Refining a nanobody against a bacterial hydrolase-like protein

The target is a bacterial protein containing a KANL3/Tex30 alpha/beta hydrolase-like domain. The site is a strand near the end of the chain, together with the helices and loops on either side.

The target sequence: MDDVRYALDFLSHRYPGIPVILAGFSFGAYVGLRVGAVDGRVRALIGLGVPARSFNGDTLQGCTKPKLIIHGSRDEIAPYPLTARWFEQLPAPKTMIAVEGADHFFQGRLDEVQTIIASFVQTL

The starting nanobody: QVQLQESGGGLVQAGGSLRLSCTVSGRTSSSFTMGWFRQAAGKGREFVAAMVWGNNFTYHTDSVKGRFTISKDSAKNTMYLQMNSLKPEDTAVYYCAHFSASIISRNVDEVDNWGQGTQVTVSS

A model of the two together, with the target as the first chain:
């Protein structure tokens, strides 16, 4: 988590006043979402292949930032049903996109992931 | 419990426009997703567009992006699909879909409730 905070410190000094969208993949989503949910420099959160088990019941309560979760329906490393259950407990605003047939790494589906992220950013 | 009533289908020339409506009634969850699917003759139902009701996030399939716009009127519990620049390949039965969660999925098995369908026919 300290590495994420150091990166936010660097960006805030180099680009003062510019809002940050924090995105993380897999374990990086676990770390990034927890730091970004409470850090005032972060405008919105994106989690890719989120390992719900790692959150150990932490549902980011109190977070009013827009949250986007992107997850493959065939993810065997971070099982989709567990992430969907965890997602349901998150505070609004929130959105989850199931990428049907995709694995943990979204192999062959990265164009679709990019399109989803672009659509989310446009709503900010 | 949830009931969906579609309207607005019809016959239109290529290049024309139609607006579909879907009124939602019955008990919904506090957080849900509404969407449009379509089924051309001899084909399966395919995803067109969806929105998360509470946060206005929208997502459109690539083939309709820029031409179709999903929207809502919360006071009327009504979702719309504005279809512009219609093409003959858009001819299909259009179905309103309800998901009991804030999850957007192209998987028809994830849909909790369907409307009756409304025919859109685009002549060349």
């Amino acid at each position: 988590m300290d590495d994420v905070r150091y990166a936010l410190d660097f960006l805030s000094h180099r680009y003062p006043g510019i809002p940050v969208i924090l995105a993380g993949f897999s374990f990086g989503a676990y770390v990034g979402l927890r730091v970004g949910a409470v850090d005032g420099r972060v405008r919105a959160l994106i989690g890719l292949g989120v390992p719900a088990r790692s959150f150990n019941g932490d549902t980011l309560q109190g977070c009013t930032k827009p949250k986007l979760i992107i997850h493959g329906s065939r993810d065997e490393i971070a099982p989709y049903p567990l992430t969907a259950r965890w997602f349901e407990q998150l505070p609004a605003p929130k959105t989850m996109i199931a990428v049907e047939g995709a694995d943990h790494f979204f192999q062959g589906r990265l164009d679709e992931v990019q399109t989803i992220i672009a659509s989310f950013v446009q709503t900010l | 419990q949830v009931q969906l009533q579609e309207s607005g289908g019809g016959l239109v020339q290529a290049g024309g426009s139609l607006r579909l409506s879907c009124t939602v009634s019955g008990r919904t969850s506090s957080s849900f997703t509404m969407g449009w699917f379509r089924q051309a003759a001899g084909k399966g139902r395919e995803f067109v567009a969806a929105m998360v009701w509470g946060n206005n996030f929208t997502y459109h399939t690539d083939s309709v992006k820029g031409r179709f716009t999903i929207s809502k009127d919360s006071a009327k519990n009504t979702m719309y699909l504005q279809m512009n620049s219609l093409k003959p390949e858009d001819t299909a039965v259009y179905y309103c879909a309800h998901f009991s969660a804030s999850i957007i999925s192209r998987n028809v098995d994830e849909v909790d409730n369907w409307g009756q369908g409304t025919q859109v026919t685009v002549s060349s």

Every structure and binding effect here is predicted, and none is measured. Residues are numbered sequentially along each chain, without antibody numbering.

At the start, the binder's CDR3 pairs backbone to backbone with the target's strand at M96 and A98, while CDR2 lies across target T95, I97, I116, S119 and F120. Each round makes substitutions in the incumbent, the best design so far, and is compared with it.

Is the predicted interaction reinforced by Y59I, which replaces a CDR2 tyrosine resting on the target's I116? No, it is likely undermined. No reliable binding pose emerges. Isoleucine is still hydrophobic, but it is shorter and may not reach the helix as the ring does.

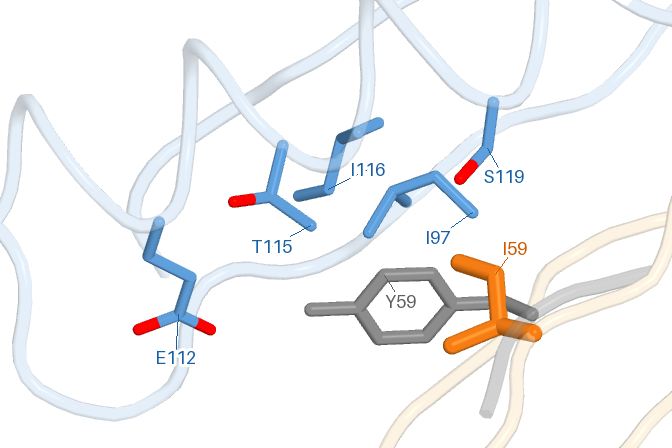
Y59I near target I97, T115 and I116, with the old side chain in gray, the new one in orange and target residues in blue. Only one of the repeated predictions is pictured each time, with dashes for its possible hydrogen bonds; some don't hold up in repeat predictions, and the text doesn't count them.

Good or bad for predicted binding: Y59D, which trades that same ring against target I116 for a carboxylate? Very bad, with no convincing placement of the binder. In this design, a short charged group is probably a poor substitute for the contact with a nonpolar side chain.

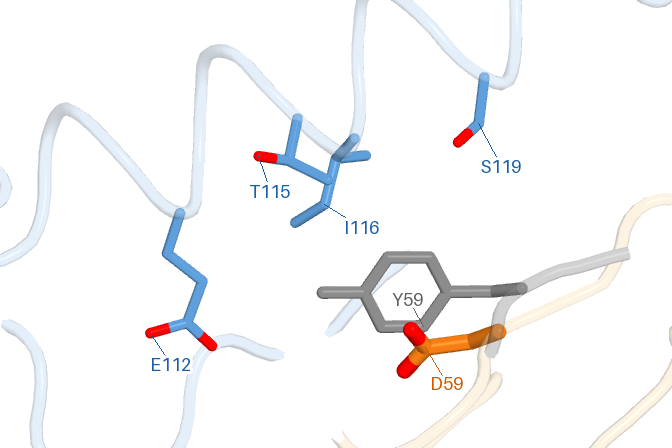
Y59D with target E112, T115, I116 and S119.

The binder's F57, also in CDR2, lies against target T95, I97, S119 and F120. Is F57I a predicted gain, loss or wash? A large loss. The complex becomes uncertain, perhaps because a compact, branched side chain cannot cover a patch spanning both strand and helix.

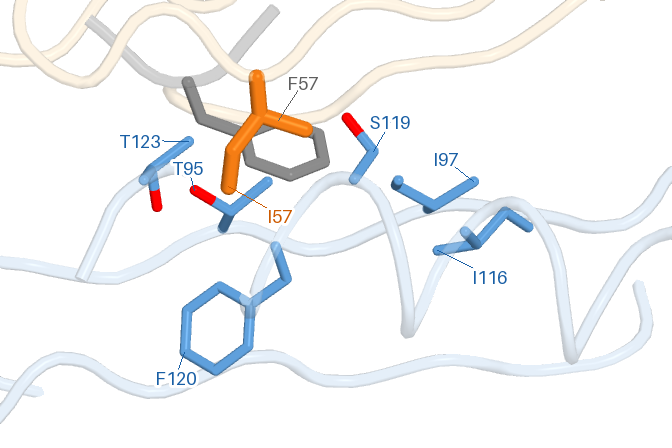
F57I with target T95, I97, S119 and F120.

Does F57L, which puts leucine on that same strand and helix patch, do anything to predicted binding? Yes, it weakens it, though less than isoleucine does. The pose is again unresolved. Hydrophobicity alone seems insufficient, and the ring's broad, flat face may be what counts.

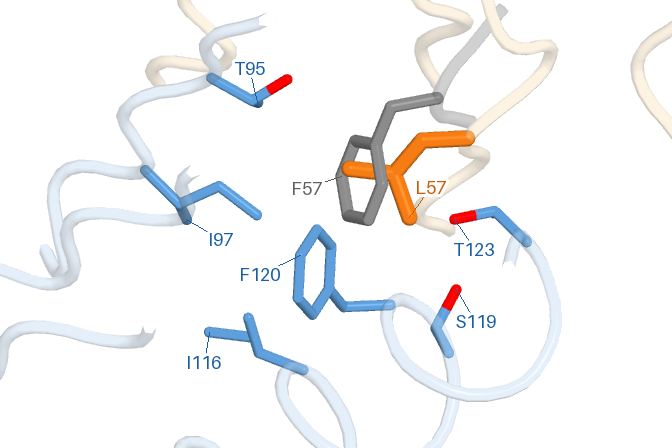
F57L with target T95, I97, S119 and F120.

In CDR3, the binder's S105 only grazes target A98 and E100. Is the expected effect of S105R on affinity positive, negative or null? Positive, and S105R enters the incumbent. Arginine forms a salt bridge with target E100, hydrogen bonds to Y80 and lies against Y80 and A98. Its length and charge plausibly let it use partners that serine hardly reaches. Binder I103 also picks up target A84, and R106 bonds to the backbone of target A98, although binder S102 loses its backbone bond to target M96.

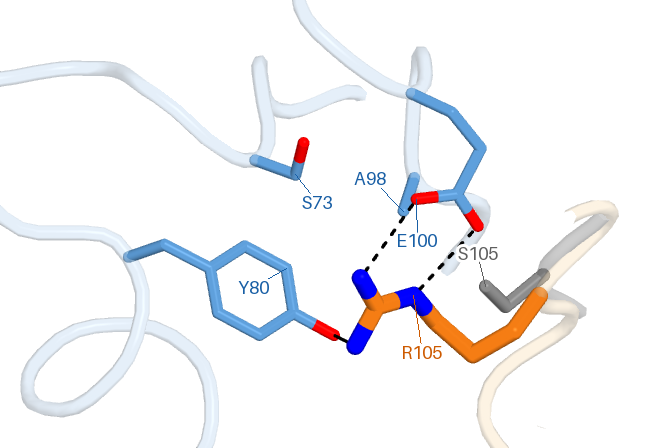
S105R with target S73, Y80, A98 and E100.

Does S102W/I103N leave predicted binding better or worse? Binder S102 now just brushes target F87 and M96, while I103 nestles against both and A84. The answer is much worse, with no credible pose. Tryptophan may crowd the strand, and asparagine puts a polar amide on a greasy patch, but their effects cannot be separated.

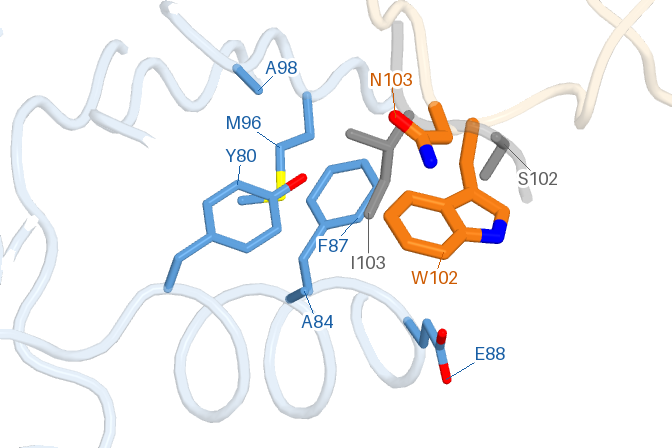
S102W/I103N with target A84, F87, E88 and M96.

Is the interaction likely to be reinforced by F57T, at the ring now touching target T95, S119 and F120? No, it is predicted to be badly undermined, and the binder finds no settled position. Threonine is smaller and more polar than the earlier replacements, supporting the idea that this patch needs broad nonpolar cover.

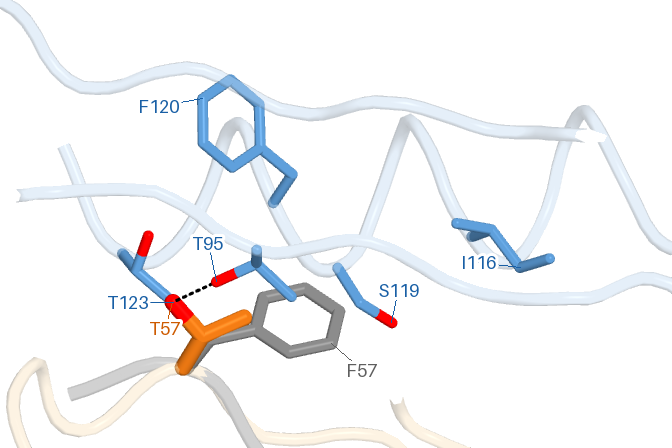
F57T with target T95, S119 and F120.

The incumbent's Y59 now contacts target I97, T115, I116 and S119. Is Y59T good or bad for modelled binding? Very bad. No dependable pose results, and threonine presumably leaves bare much of the surface that tyrosine covers in this design.

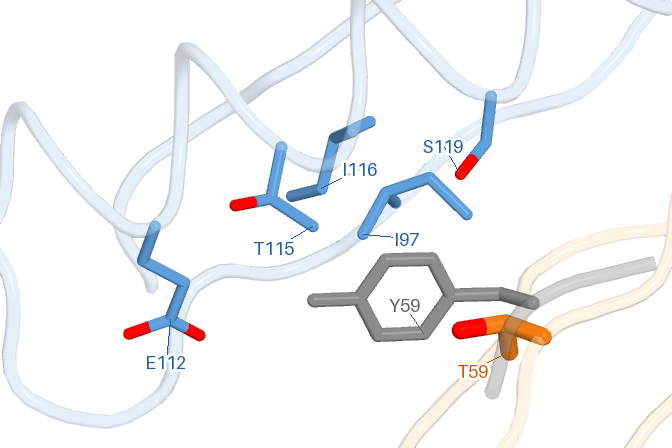
Y59T with target I97, T115, I116 and S119.

Gain, loss or wash for S31D/Y59D? Binder S31, in CDR1, has no lasting target contact, while Y59 covers the patch around target I116. The prediction is a heavy loss, without a trustworthy pose. Y59D alone was costly earlier, so it is the likelier cause, and the pair says little about S31D.

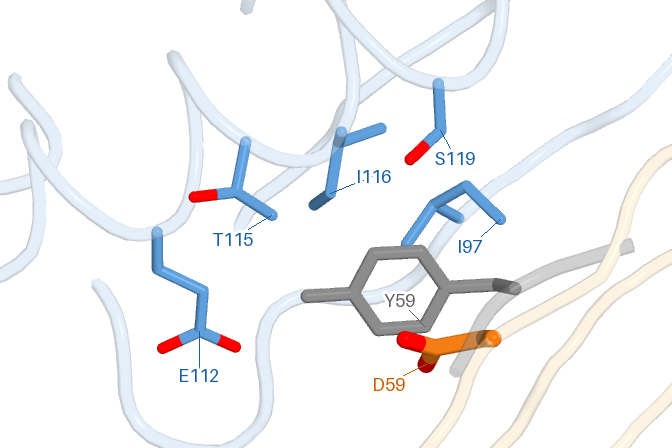
Y59D with target I97, E112, T115 and I116.

Binder I103 sits on target A84, F87 and M96, while R106 makes a salt bridge to target E112 and hydrogen bonds with A98 and E100. Does I103L/R106A do anything to predicted binding? Yes, it weakens it sharply, leaving the pose in doubt. Leucine changes the shape of a hydrophobic contact and alanine removes a charge pair. Either or both could be responsible.

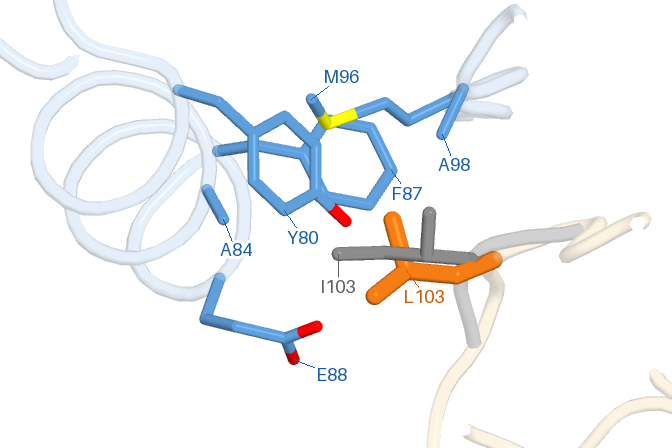
I103L with target A84, F87 and M96.

Is the predicted effect of S31D/N55T positive, negative or null? Binder S31 has no steady partner, and N55 hydrogen bonds to target T95 and the backbone of K94. The effect is positive, and both substitutions are carried forward. T55 keeps a bond to T95 and adds packing on target P93, which suits a side chain with both a hydroxyl and a methyl. D31 only skims target K94, though their opposite charges may help. Binder S102 regains its backbone bond to target M96, while R105 loses its bond to target Y80. Neither substitution can take sole credit.

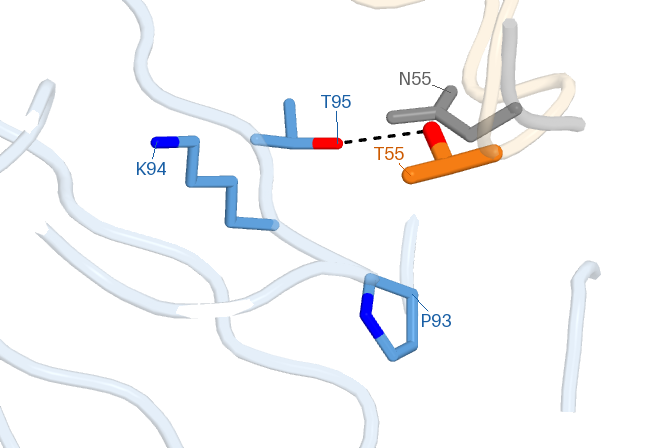
N55T with target P93, K94 and T95.

Binder I104 pairs with the backbone of target M96 and A98 and leans on I97, while N107 hydrogen bonds to target E100. Is I104Y/N107K expected to bind better or worse? Far worse, with no clear pose. Lysine would seem to suit a glutamate, so one suspicion is that the bulky tyrosine disturbs the strand pairing, but neither is tested alone.

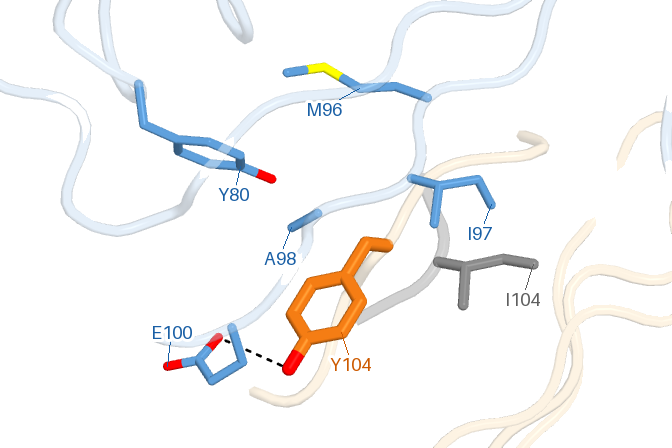
I104Y with target M96, I97, A98 and E100.

With D31 and T55 in place, binder Y59 rests on target I97 and I116. Is the interaction likely to be reinforced by Y59D here? No, it is predicted to be severely undermined. The pose is uncertain once more, suggesting that this incumbent also depends on the tyrosine.

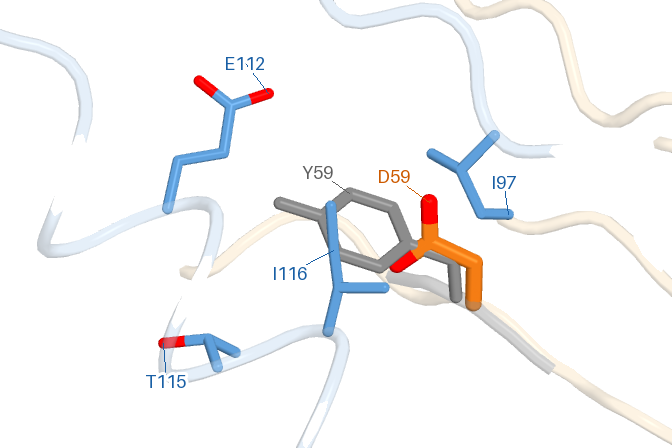
Y59D with target I97, E112, T115 and I116.

Binder R105 now makes only light contact with target Y80 and E100. Good or bad for predicted binding: R105M? Very bad. Methionine finds no steady partner, and hydrogen bonds from binder T55 to target T95 and from binder N107 to target E100 disappear. Since methionine is long but neutral, the positive charge near E100 probably matters even when direct contact is faint.

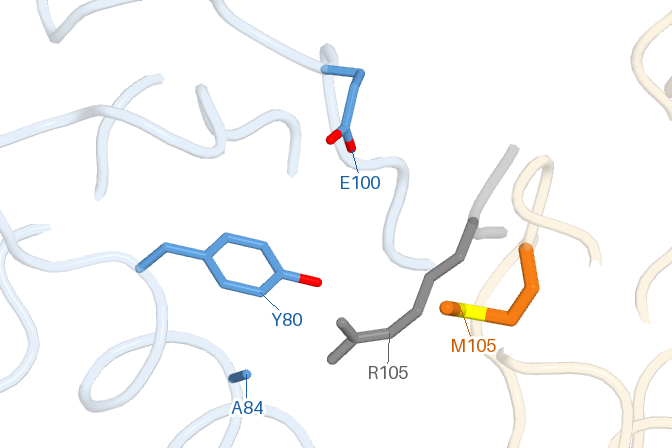
R105M with target Y80, A84 and E100.

Gain, loss or wash for N56G, at a CDR2 residue that hardly meets target T123? A predicted gain, and it joins the incumbent. Glycine is just as marginal at T123, so the contacts do not explain the result. It may let the loop turn more easily between binder T55 and F57.

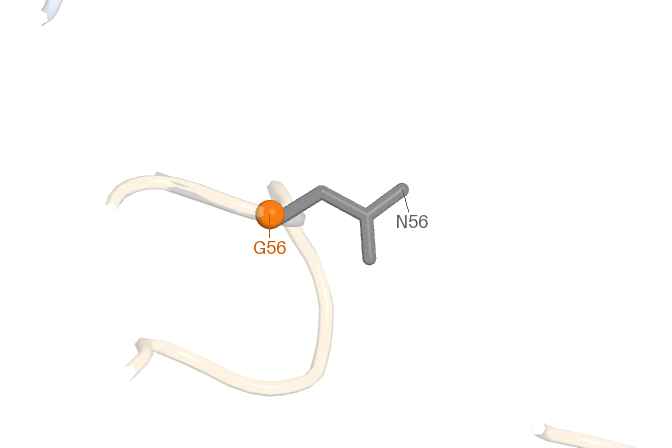
N56G, with no target residue close enough to be drawn.

Binder S102 touches target F87 and pairs with the backbone of M96. Does S102Y do anything to predicted binding? Yes, it weakens it greatly. Tyrosine keeps both interactions and reaches target A92 and K94, but binder T55 loses its hold on target K94 and T95, and binder A101 comes off target E88. A large ring here seems to push its neighbors out of place, which would also fit the earlier tryptophan.

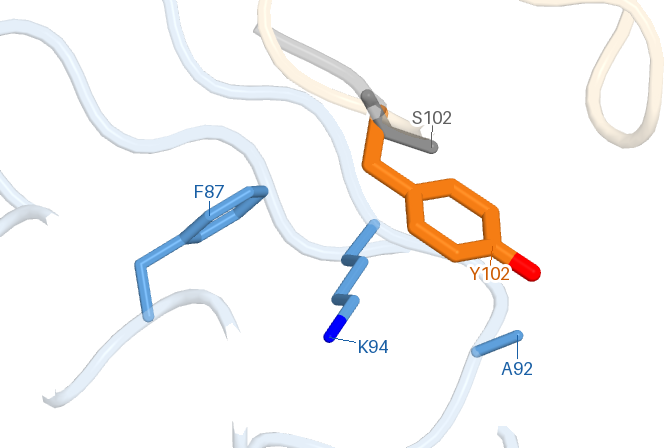
S102Y with target F87, A92 and K94.

Is the expected effect of T55Y/T58Y positive, negative or null? Binder T55 lies on target P93 and K94 and hydrogen bonds to T95, while T58 is at the fringe of target S119. The effect is strongly negative. Y55 contacts target P66, P93 and F120, and Y58 reaches target T123, but the hydrogen bond from position 55 is gone, as is binder A101's contact with target E88. The added bulk may shift CDR2, though neither ring can be singled out.

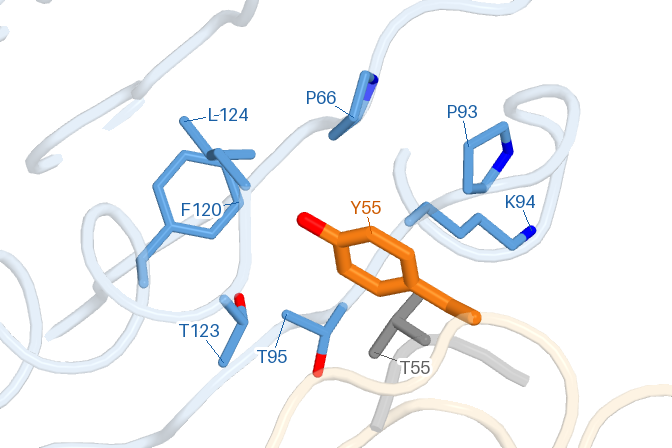
T55Y with target P66, P93, T95 and F120.

In the incumbent carrying G56, Y59 packs against target I97 and I116 and hydrogen bonds to E112. Does Y59D leave predicted binding better or worse? Better, and it is kept. D59 has no steady target contact, and binder R106 loses its salt bridge to target E112 and its bond to A98. However, binder D31 gains a salt bridge to target K94, F57 regains target I97, and I103 regains target A84. Only N56G separates this design from the previous Y59D attempt, so the glycine may let the binder settle in a way that makes the tyrosine dispensable.

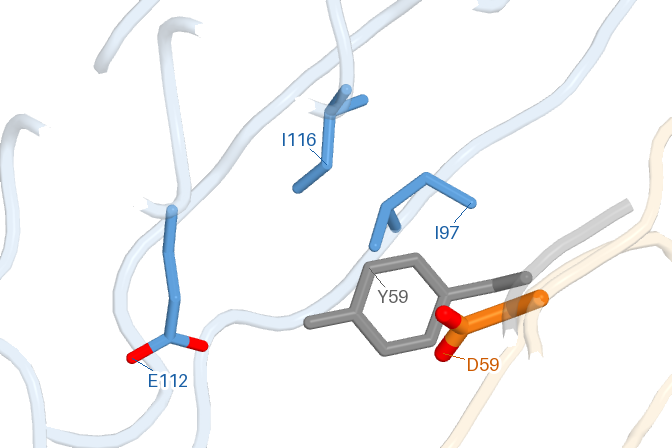
Y59D with target I97, E112 and I116.

That design, S31D/N55T/N56G/Y59D/S105R, is the best overall. It has a confidently modelled interface and is predicted to bind far better than the starting nanobody.

Its sequence: QVQLQESGGGLVQAGGSLRLSCTVSGRTSSDFTMGWFRQAAGKGREFVAAMVWGTGFTDHTDSVKGRFTISKDSAKNTMYLQMNSLKPEDTAVYYCAHFSASIIRRNVDEVDNWGQGTQVTVSS

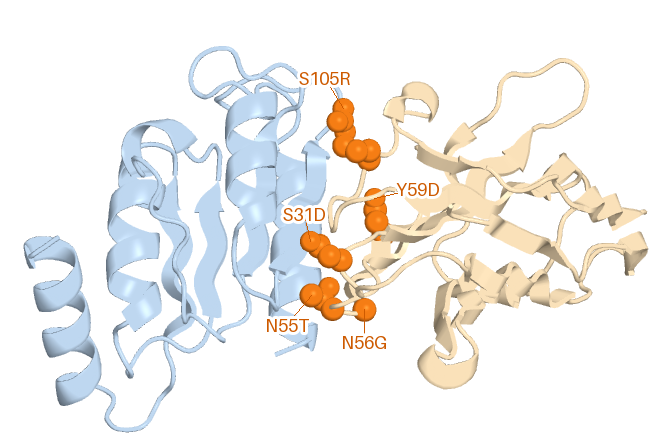
The final complex, with the target in pale blue, the binder in pale orange and side chains that differ from the start as orange spheres.

For this target, the predictions favor a CDR3 that pairs with the strand at M96 and A98 through binder positions 102 and 104. They favor a small residue at 102, with isoleucines retained at 103, against target A84, F87 and M96, and at 104, against target I97, although those isoleucines are only changed in paired substitutions. Arginine at binder 105 suits target Y80 and E100, and the backbone of binder 106 and 107 also bonds to E100.

In CDR2, the predictions favor phenylalanine at 57 across target T95, I97, S119 and F120, a small hydrogen-bonding residue at 55 beside target P93 and T95, and glycine at 56. Aspartate at binder 31 can pair with target K94. The changes to avoid are shrinking the ring at 57, removing the charge at 105, and adding bulky rings at 102 or at 55 and 58 together, even when they create new contacts. Position 59 depends on its surroundings: the predictions favor tyrosine while 56 is asparagine, and aspartate only once the glycine is in place.